# Mutating a nanobody against a MerR family regulator

The target was a bacterial transcriptional regulator of the MerR family. Its site was largely helical, with leucines set among glutamines and charged side chains.

Target sequence: MAVIRKKLFYKIGDVCKLCSIQPHVLRYWETEFTLLSPAKNRAGQRIYREKDLQLVQAIKQLLYQEGYTISGANKKLLDDGKSDLPLFKQSFKADQGPALSEIQKELEEILKILD

Starting nanobody: QVQLQESGGGLVQAGDSLRLSCTTSGSDFEDLTVGWFRQAPGEEREFGASILWYGIKFYADSVKGRFTISRDNAKNTVYLQMNSLKAEDTAVYYCAAGVFGALREPGDYDYWGQGTQVTVSS

Predicted starting complex, target first:
Amino acid sequence: MAVIRKKLFYKIGDVCKLCSIQPHVLRYWETEFTLLSPAKNRAGQRIYREKDLQLVQAIKQLLYQEGYTISGANKKLLDDGKSDLPLFKQSFKADQGPALSEIQKELEEILKILD
Amino acid sequence: QVQLQESGGGLVQAGDSLRLSCTTSGSDFEDLTVGWFRQAPGEEREFGASILWYGIKFYADSVKGRFTISRDNAKNTVYLQMNSLKAEDTAVYYCAAGVFGALREPGDYDYWGQGTQVTVSS
């Protein structure tokens, strides 16, 4: 289906098939990568968005093709996120930058839709 | 359907800087990875840089440190700032967009612009 804007939600099994990653690896990455924090529905199931799929692909590229360590890859993702946020949201909060705040707001919006 | 329009190409001297722009229309900009590719005469299209959701960025080794990709979601525009240009940077530069564009292959991108010429003279 051609979709101009995708707002579809994916379960962990779908993400693993689309991104060619085993579920236990994806769950481990969720504990190690700050930006990879999918919402959970009322049943406690993980809900992923298109943006999460892009993030999983970025993690694969960093770890498997560019030789980053997990901690190094996490730092790169956080650093890149801080540089592209609106100026009023960019602060001197290293490691806790506006990127995390923006993801939290998006997750809360998803939870409203699912409830 | 996503439509991409490149601008900002031209003739510059080696060592100069140039900024390319890629403006999107017809789709939600923030859901797409945007990448820049380039093609010199007689060569295959080469990956330059890409920018993902929340500004995650990838660069080819040949441009890392000299080129900077960025996005302005309010303007639906992605920029490629090219510094310290060299004659070997001469090419047609293409903007591309897709969901799985974090990978470096042209086949990972669904939409393409018409290209803008960048020529670097000595």
């Amino acid at each position: 289906m051609a979709v101009i804007r995708k707002k579809l939600f994916y379960k962990i099994g779908d993400v693993c098939k689309l991104c060619s990653i085993q579920p236990h690896v994806l769950r481990y990455w969720e504990t190690e990568f700050t930006l990879l924090s999918p919402a959970k529905n009322r049943a406690g199931q993980r809900i992923y968005r298109e943006k999460d799929l892009q993030l999983v692909q970025a993690i694969k590229q960093l770890l498997y093709q560019e030789g980053y360590t997990i901690s190094g890859a996490n730092k790169k993702l956080l650093d890149d996120g801080k540089s592209d946020l609106p100026l009023f949201k960019q602060s001197f909060k290293a490691d806790q930058g506006p990127a995390l705040s923006e993801i939290q707001k998006e997750l809360e919006e998803i939870l409203k839709i699912l409830d | 359907q996503v439509q991409l329009q490149e601008s900002g190409g031209g003739l510059v001297q080696a060592g100069d800087s140039l900024r390319l722009s890629c403006t999107t229309s017809g789709s939600d900009f923030e859901d797409l990875t945007v990448g820049w590719f380039r093609q010199a005469p007689g060569e295959e299209r080469e990956f330059g840089a890409s920018i993902l959701w929340y500004g995650i960025k990838f660069y080819a080794d040949s441009v890392k440190g000299r080129f900077t990709i960025s996005r302005d979601n309010a303007k639906n525009t992605v920029y490629l700032q090219m510094n310290s240009l060299k004659a070997e940077d001469t090419a047609v530069y293409y903007c591309a967009a897709g969901v799985f564009g974090a990978l470096r292959e042209p086949g990972d991108y669904d939409y393409w612009g018409q290209g803008t010429q960048v020529t670097v003279s000595s």

All structures and binding outcomes here were predicted computationally, and none was measured. Residues are numbered sequentially along each chain, not by an antibody scheme.

At the start, the binder's CDR1 hydrogen-bonded to target Gln54, while CDR2 and CDR3 supplied packing and salt bridges. Each mutant was built on the current lead, initially the starting nanobody, and its mutations were kept only where stated.

## p.Ile56Lys + p.Arg104Leu

Think of p.Ile56Lys + p.Arg104Leu as a large downgrade to predicted binding. CDR2's Ile56 had packed against target Leu77, and CDR3's Arg104 had formed a salt bridge with target Glu66. The mutant could not be placed reliably, perhaps because lysine brought charge to a hydrophobic contact.

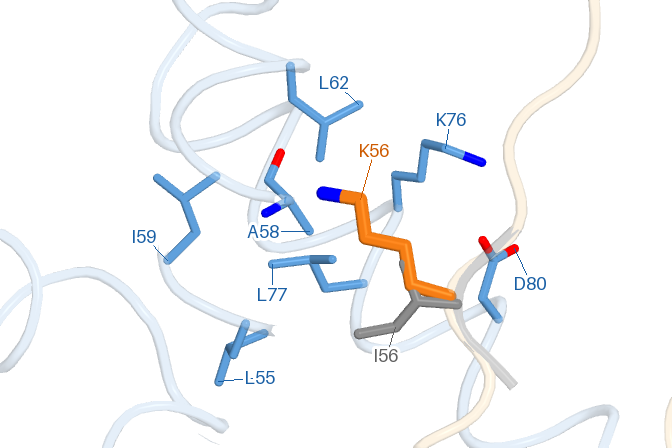
Mutation p.Ile56Lys on the earlier pose, with the old side chain gray, the new one orange, and target residues including Ala58 and Leu77 blue. These views use one predicted model apiece and draw its polar contacts as dashes; only those that persist from model to model count as bonds in the text.

## p.Gly55Asn + p.Lys57Arg

It would seem that p.Gly55Asn + p.Lys57Arg left predicted affinity higher. In CDR2, Asn55 hydrogen-bonded to target Asp84, which glycine had only grazed. Arg57 kept the bonds to target Lys76, Asp80 and Ser83 but lost lysine's salt bridge to Asp84, for which the new amide may have compensated. This mutant became the current lead.

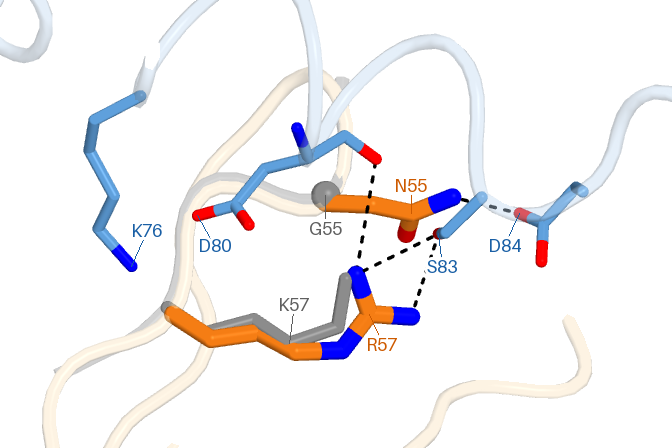
Mutations p.Gly55Asn + p.Lys57Arg with target Lys76, Asp80, Ser83 and Asp84.

## p.Val99Leu + p.Phe100Leu

Mutant p.Val99Leu + p.Phe100Leu roughly preserved modelled binding. In CDR3, residue 99 traded packing on target Glu50 for a backbone hydrogen bond to Gln54. Residue 100 kept target Leu53 and exchanged Leu18 for Glu50. The pose shifted, possibly balancing losses with gains.

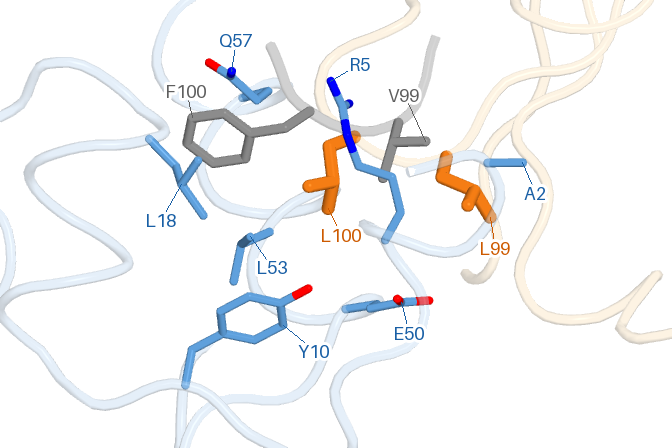
Mutations p.Val99Leu + p.Phe100Leu with target Leu18, Glu50 and Leu53.

## p.Arg57Ser + p.Phe100Ser

Relative to the current lead, p.Arg57Ser + p.Phe100Ser was predicted to bind worse. Binder Ser57 kept its backbone bonds but lost target Ser83, and binder Ser100 lost target Leu18. Serine was probably too short for either contact. A new backbone bond from Ser100 to target Glu50 and a salt bridge from binder Lys64 to target Glu66 did not compensate.

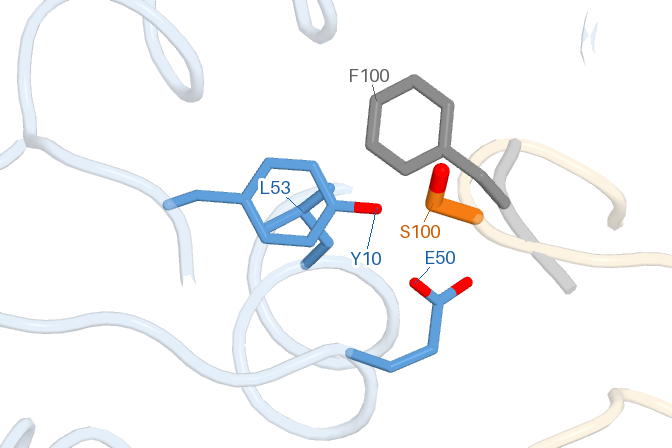
Mutation p.Phe100Ser with target Glu50 and Leu53, the old binder laid onto the new pose.

## p.Asn55Asp + p.Phe58Met

According to the structural model, p.Asn55Asp + p.Phe58Met sharply decreased binding, leaving no dependable pose. Aspartate may have repelled target Asp84, the former partner of binder Asn55. Methionine removed the CDR2 ring that had rested against target Ala58, Gln61, Leu62 and Glu66.

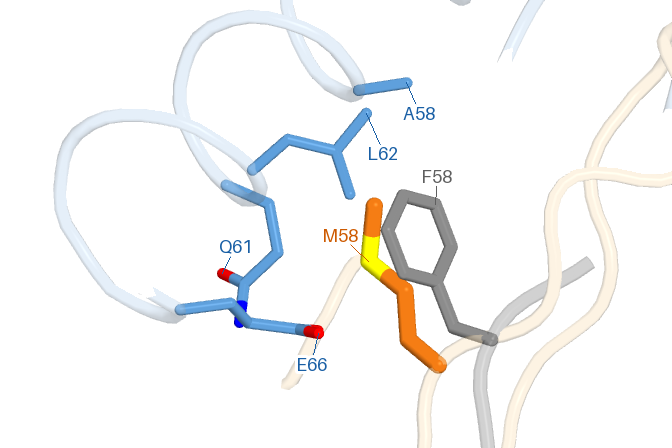
Mutation p.Phe58Met with target Ala58, Gln61, Leu62 and Glu66.

## p.Leu52Gln + p.Asp110Asn

When introduced into this binder, p.Leu52Gln + p.Asp110Asn greatly impaired predicted binding. CDR2's residue 52 only brushed target Gln54 and Ala58, before and after, while CDR3's residue 110 gained a faint contact with target Ile4. These contacts did not explain the loss.

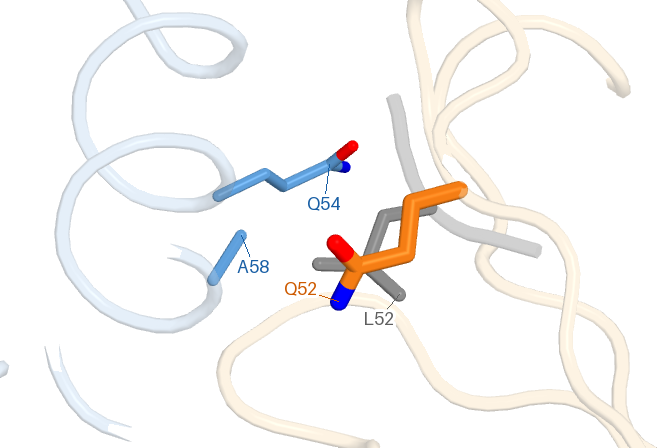
Mutation p.Leu52Gln with target Gln54 and Ala58.

## p.Trp53Phe + p.Phe100Ile

Think of p.Trp53Phe + p.Phe100Ile as about neutral for computed binding. Like tryptophan, CDR2's Phe53 packed against target Lys51 and made a backbone bond to Gln54. Binder Ile100 lost target Leu18 but held Leu53, so these hydrophobic replacements apparently preserved enough packing.

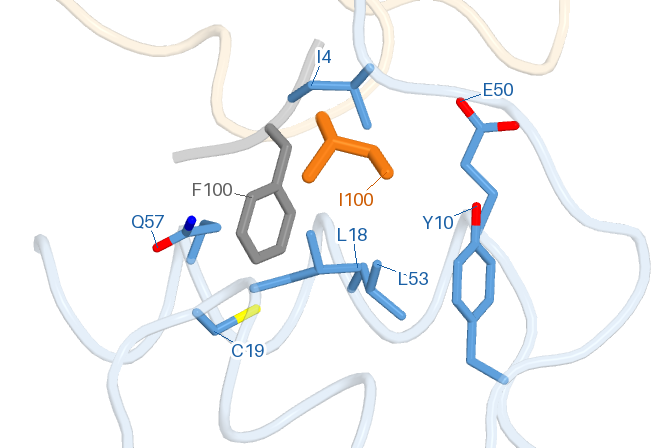
Mutation p.Phe100Ile with target Leu18 and Leu53.

## p.Leu103Asp + p.Tyr111Arg

It would seem that p.Leu103Asp + p.Tyr111Arg left predicted affinity far lower, with the pose uncertain. In CDR3, Leu103 had lain against target Gln57 and Gln61, whereas Tyr111 had no stable contact. Partly burying a carboxylate in leucine's place was one plausible cost.

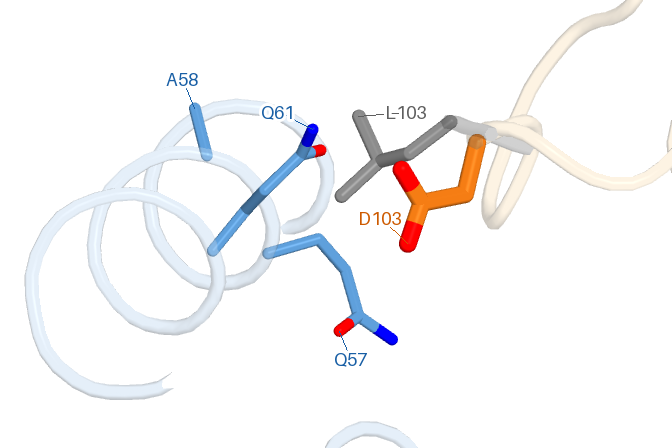
Mutation p.Leu103Asp with target Gln57, Ala58 and Gln61.

## p.Tyr54Trp + p.Gly101Ser

Mutant p.Tyr54Trp + p.Gly101Ser showed diminished binding in the model. CDR2's residue 54 still packed against target Leu35, and CDR3's residue 101 still skimmed target Gln57. Both residues grew, but their contacts offered no explanation.

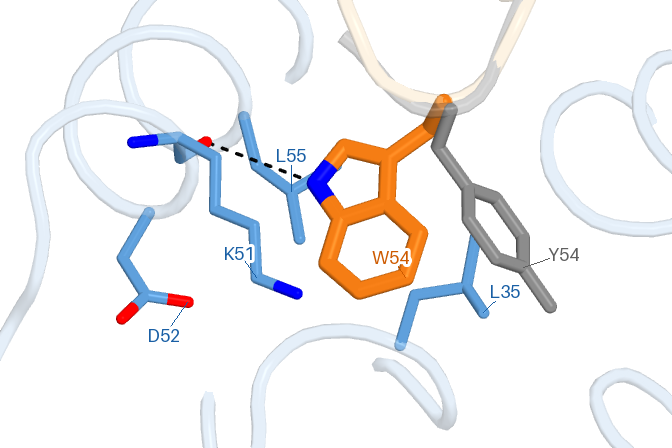
Mutation p.Tyr54Trp with target Leu35 and Lys51, the old binder laid onto the new pose.

## p.Arg57Gly + p.Tyr111Thr

Relative to the current lead, p.Arg57Gly + p.Tyr111Thr was expected to bind far worse, and no clear pose emerged. Glycine removed the side chain that had reached target Ser83 and may have loosened the backbone bonded to target Lys76 and Asp80. An indirect effect of losing binder Tyr111 also remained possible.

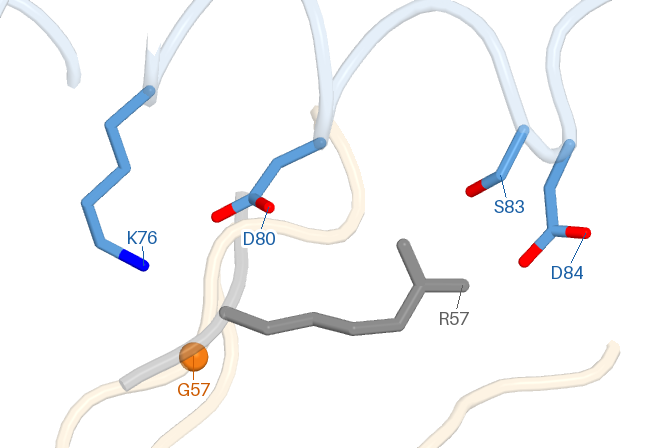
Mutation p.Arg57Gly with target Lys76, Asp80 and Ser83.

## p.Phe58Tyr + p.Leu103Phe

According to the structural model, p.Phe58Tyr + p.Leu103Phe greatly decreased binding. Both original binder residues had packed against target Gln61. An added hydroxyl and a bulkier side chain may have crowded that helix, though there was no trustworthy pose to inspect.

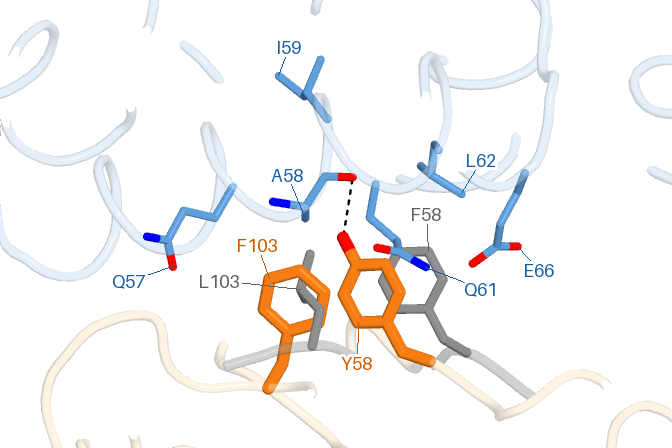
Mutations p.Phe58Tyr + p.Leu103Phe with target Gln57, Gln61 and Leu62.

## p.Leu52Phe + p.Arg57Lys

When introduced, p.Leu52Phe + p.Arg57Lys severely impaired predicted binding and left the pose unresolved. Binder Lys57 had been accommodated in the starting design, so suspicion fell on Phe52, whose ring may not have fitted where leucine had grazed target Gln54 and Ala58.

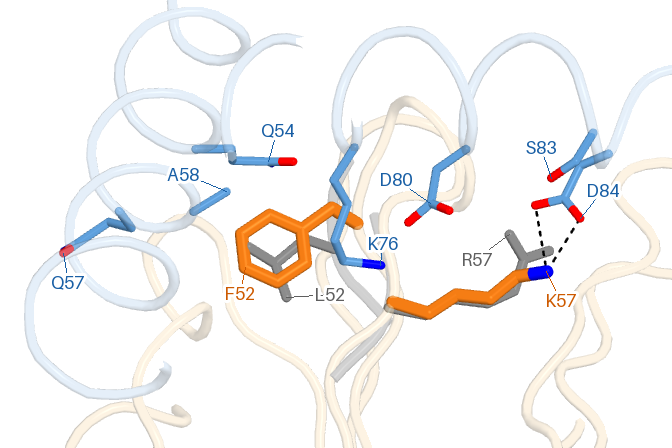
Mutations p.Leu52Phe + p.Arg57Lys with target Gln54, Ala58 and Asp80.

## p.Trp53Ala + p.Phe100Tyr

Think of p.Trp53Ala + p.Phe100Tyr as a large upgrade to predicted binding. Both positions kept their contacts, while binder Ala53 added packing on target Gln54 and binder Tyr100 added a backbone bond to target Glu50. Binder Tyr54 also reached target Lys51, suggesting that removing the bulky indole let CDR2 settle closer. This mutant became the current lead.

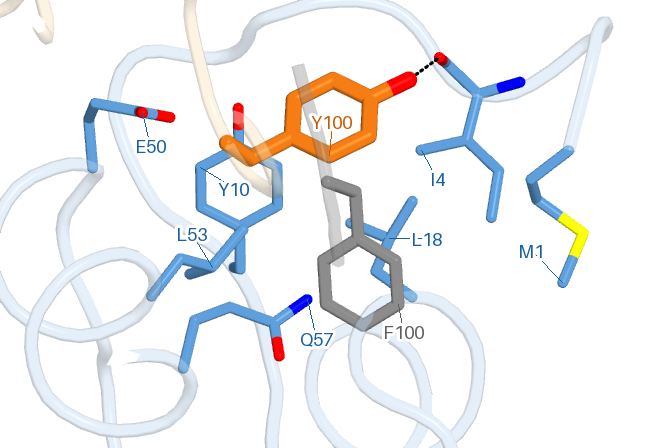
Mutation p.Phe100Tyr with target Leu18, Glu50 and Leu53.

## p.Tyr54Glu + p.Ile56Tyr

It would seem that p.Tyr54Glu + p.Ile56Tyr left computed affinity much lower, without a reliable pose. Binder Tyr54 had covered target Leu35, Lys51 and Leu55, and binder Ile56 had met target Ala58 and Leu77. Glutamate probably suited the leucines poorly, while tyrosine may have overfilled isoleucine's space.

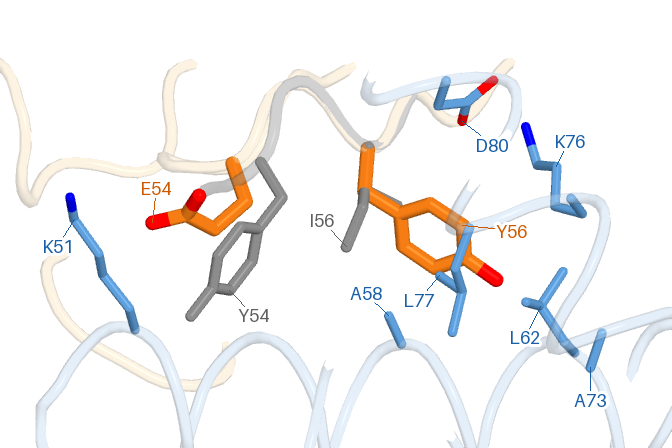
Mutations p.Tyr54Glu + p.Ile56Tyr on the earlier pose, with target Lys51, Ala58 and Leu77.

## p.Ala53Phe + p.Tyr100Phe

Mutant p.Ala53Phe + p.Tyr100Phe had greatly diminished predicted binding. Binder Phe53 kept target Lys51 but lost both packing and its backbone bond with Gln54, which bonded to binder Val99 instead. Binder Phe100 packed against target Glu50 and Leu53, losing Leu18 and the Glu50 bond. Renewed bulk in CDR2 may have unseated both loops.

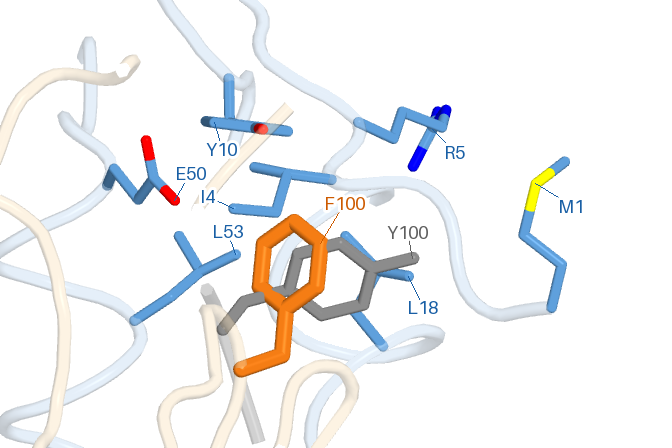
Mutation p.Tyr100Phe with target Leu18, Glu50 and Leu53.

## p.Leu103Ser + p.Gly107Glu

Relative to the current lead, p.Leu103Ser + p.Gly107Glu was predicted to bind worse. In CDR3, the small, polar Ser103 gave up leucine's packing on target Gln61, a likely cost. Residue 107 made no lasting contact in either form.

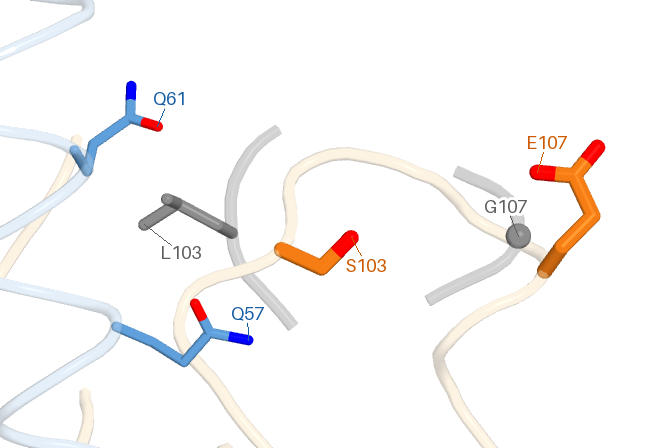
Mutations p.Leu103Ser + p.Gly107Glu with target Gln57 and Gln61.

## p.Ala53Glu + p.Leu103Phe

According to the structural model, p.Ala53Glu + p.Leu103Phe decreased binding steeply, and the mutant's placement was uncertain. Binder Ala53 had nestled against target Lys51 and Gln54, and binder Leu103 against target Gln61. Either replacement may have been too large, despite glutamate's possible attraction to the lysine.

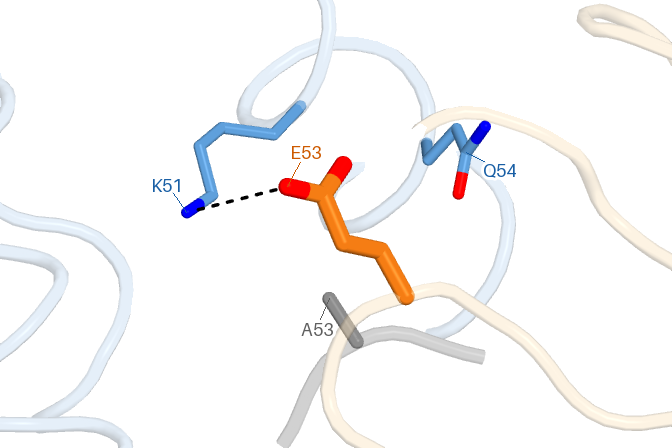
Mutation p.Ala53Glu with target Lys51 and Gln54.

## p.Tyr100Phe + p.Arg104Leu

When introduced into this binder, p.Tyr100Phe + p.Arg104Leu improved predicted binding. Binder Phe100 kept target Leu18, Leu53 and the Glu50 backbone bond, and added Cys19 and Gln57. Binder Leu104 lost the salt bridge to target Glu66 and only brushed Gln61. Broader packing by the less polar ring may have outweighed that loss, although neither mutation was tested alone. Both were kept.

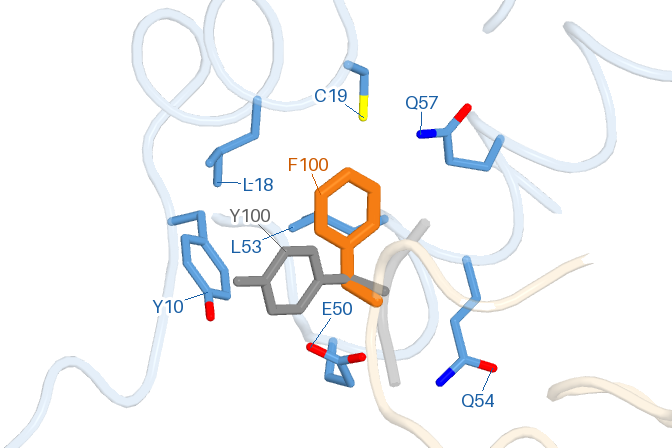
Mutation p.Tyr100Phe with target Leu18, Cys19, Leu53 and Gln57.

## The final design

The best design was p.Trp53Ala + p.Gly55Asn + p.Lys57Arg + p.Arg104Leu, with position 100 back to phenylalanine. It was predicted to bind far better than the start, through a confidently modelled interface.

Final sequence: QVQLQESGGGLVQAGDSLRLSCTTSGSDFEDLTVGWFRQAPGEEREFGASILAYNIRFYADSVKGRFTISRDNAKNTVYLQMNSLKAEDTAVYYCAAGVFGALLEPGDYDYWGQGTQVTVSS

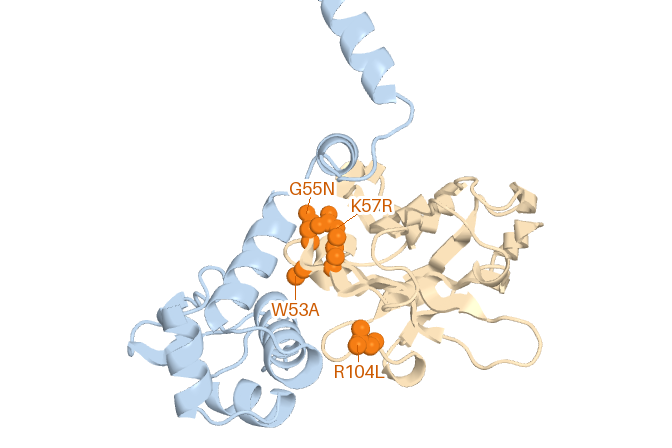
The final complex, with the target pale blue, the binder pale orange and side chains that differ from the start as orange spheres.

## What this target wants from a binder

Because mutations came in pairs, preferences at single positions remained inferences. In CDR2, the predictions favored a small Ala53, which joined CDR1's Asp31 in making backbone bonds to target Gln54. They favored aromatic or aliphatic side chains against the target's leucines: binder Tyr54 on Leu35 and Leu55, Ile56 on Leu77, and Phe58 on Leu62. Near target Asp80 and Asp84, they favored the binder's neutral Asn55 together with a long, basic Arg57.

In CDR3, the predictions favored an aromatic Phe100 against target Leu18, Cys19 and Leu53, although tyrosine, leucine and isoleucine were accommodated. They also favored keeping Leu103 against target Gln61, whereas the salt bridge from binder Arg104 was dispensable.

The binder changes to avoid, judging by the disfavored mutants, were new charge at positions 53 to 56, tiny residues at 57, renewed bulk at 53, and replacements for Leu52, Tyr54, Ile56, Phe58 or Leu103, even conservative ones.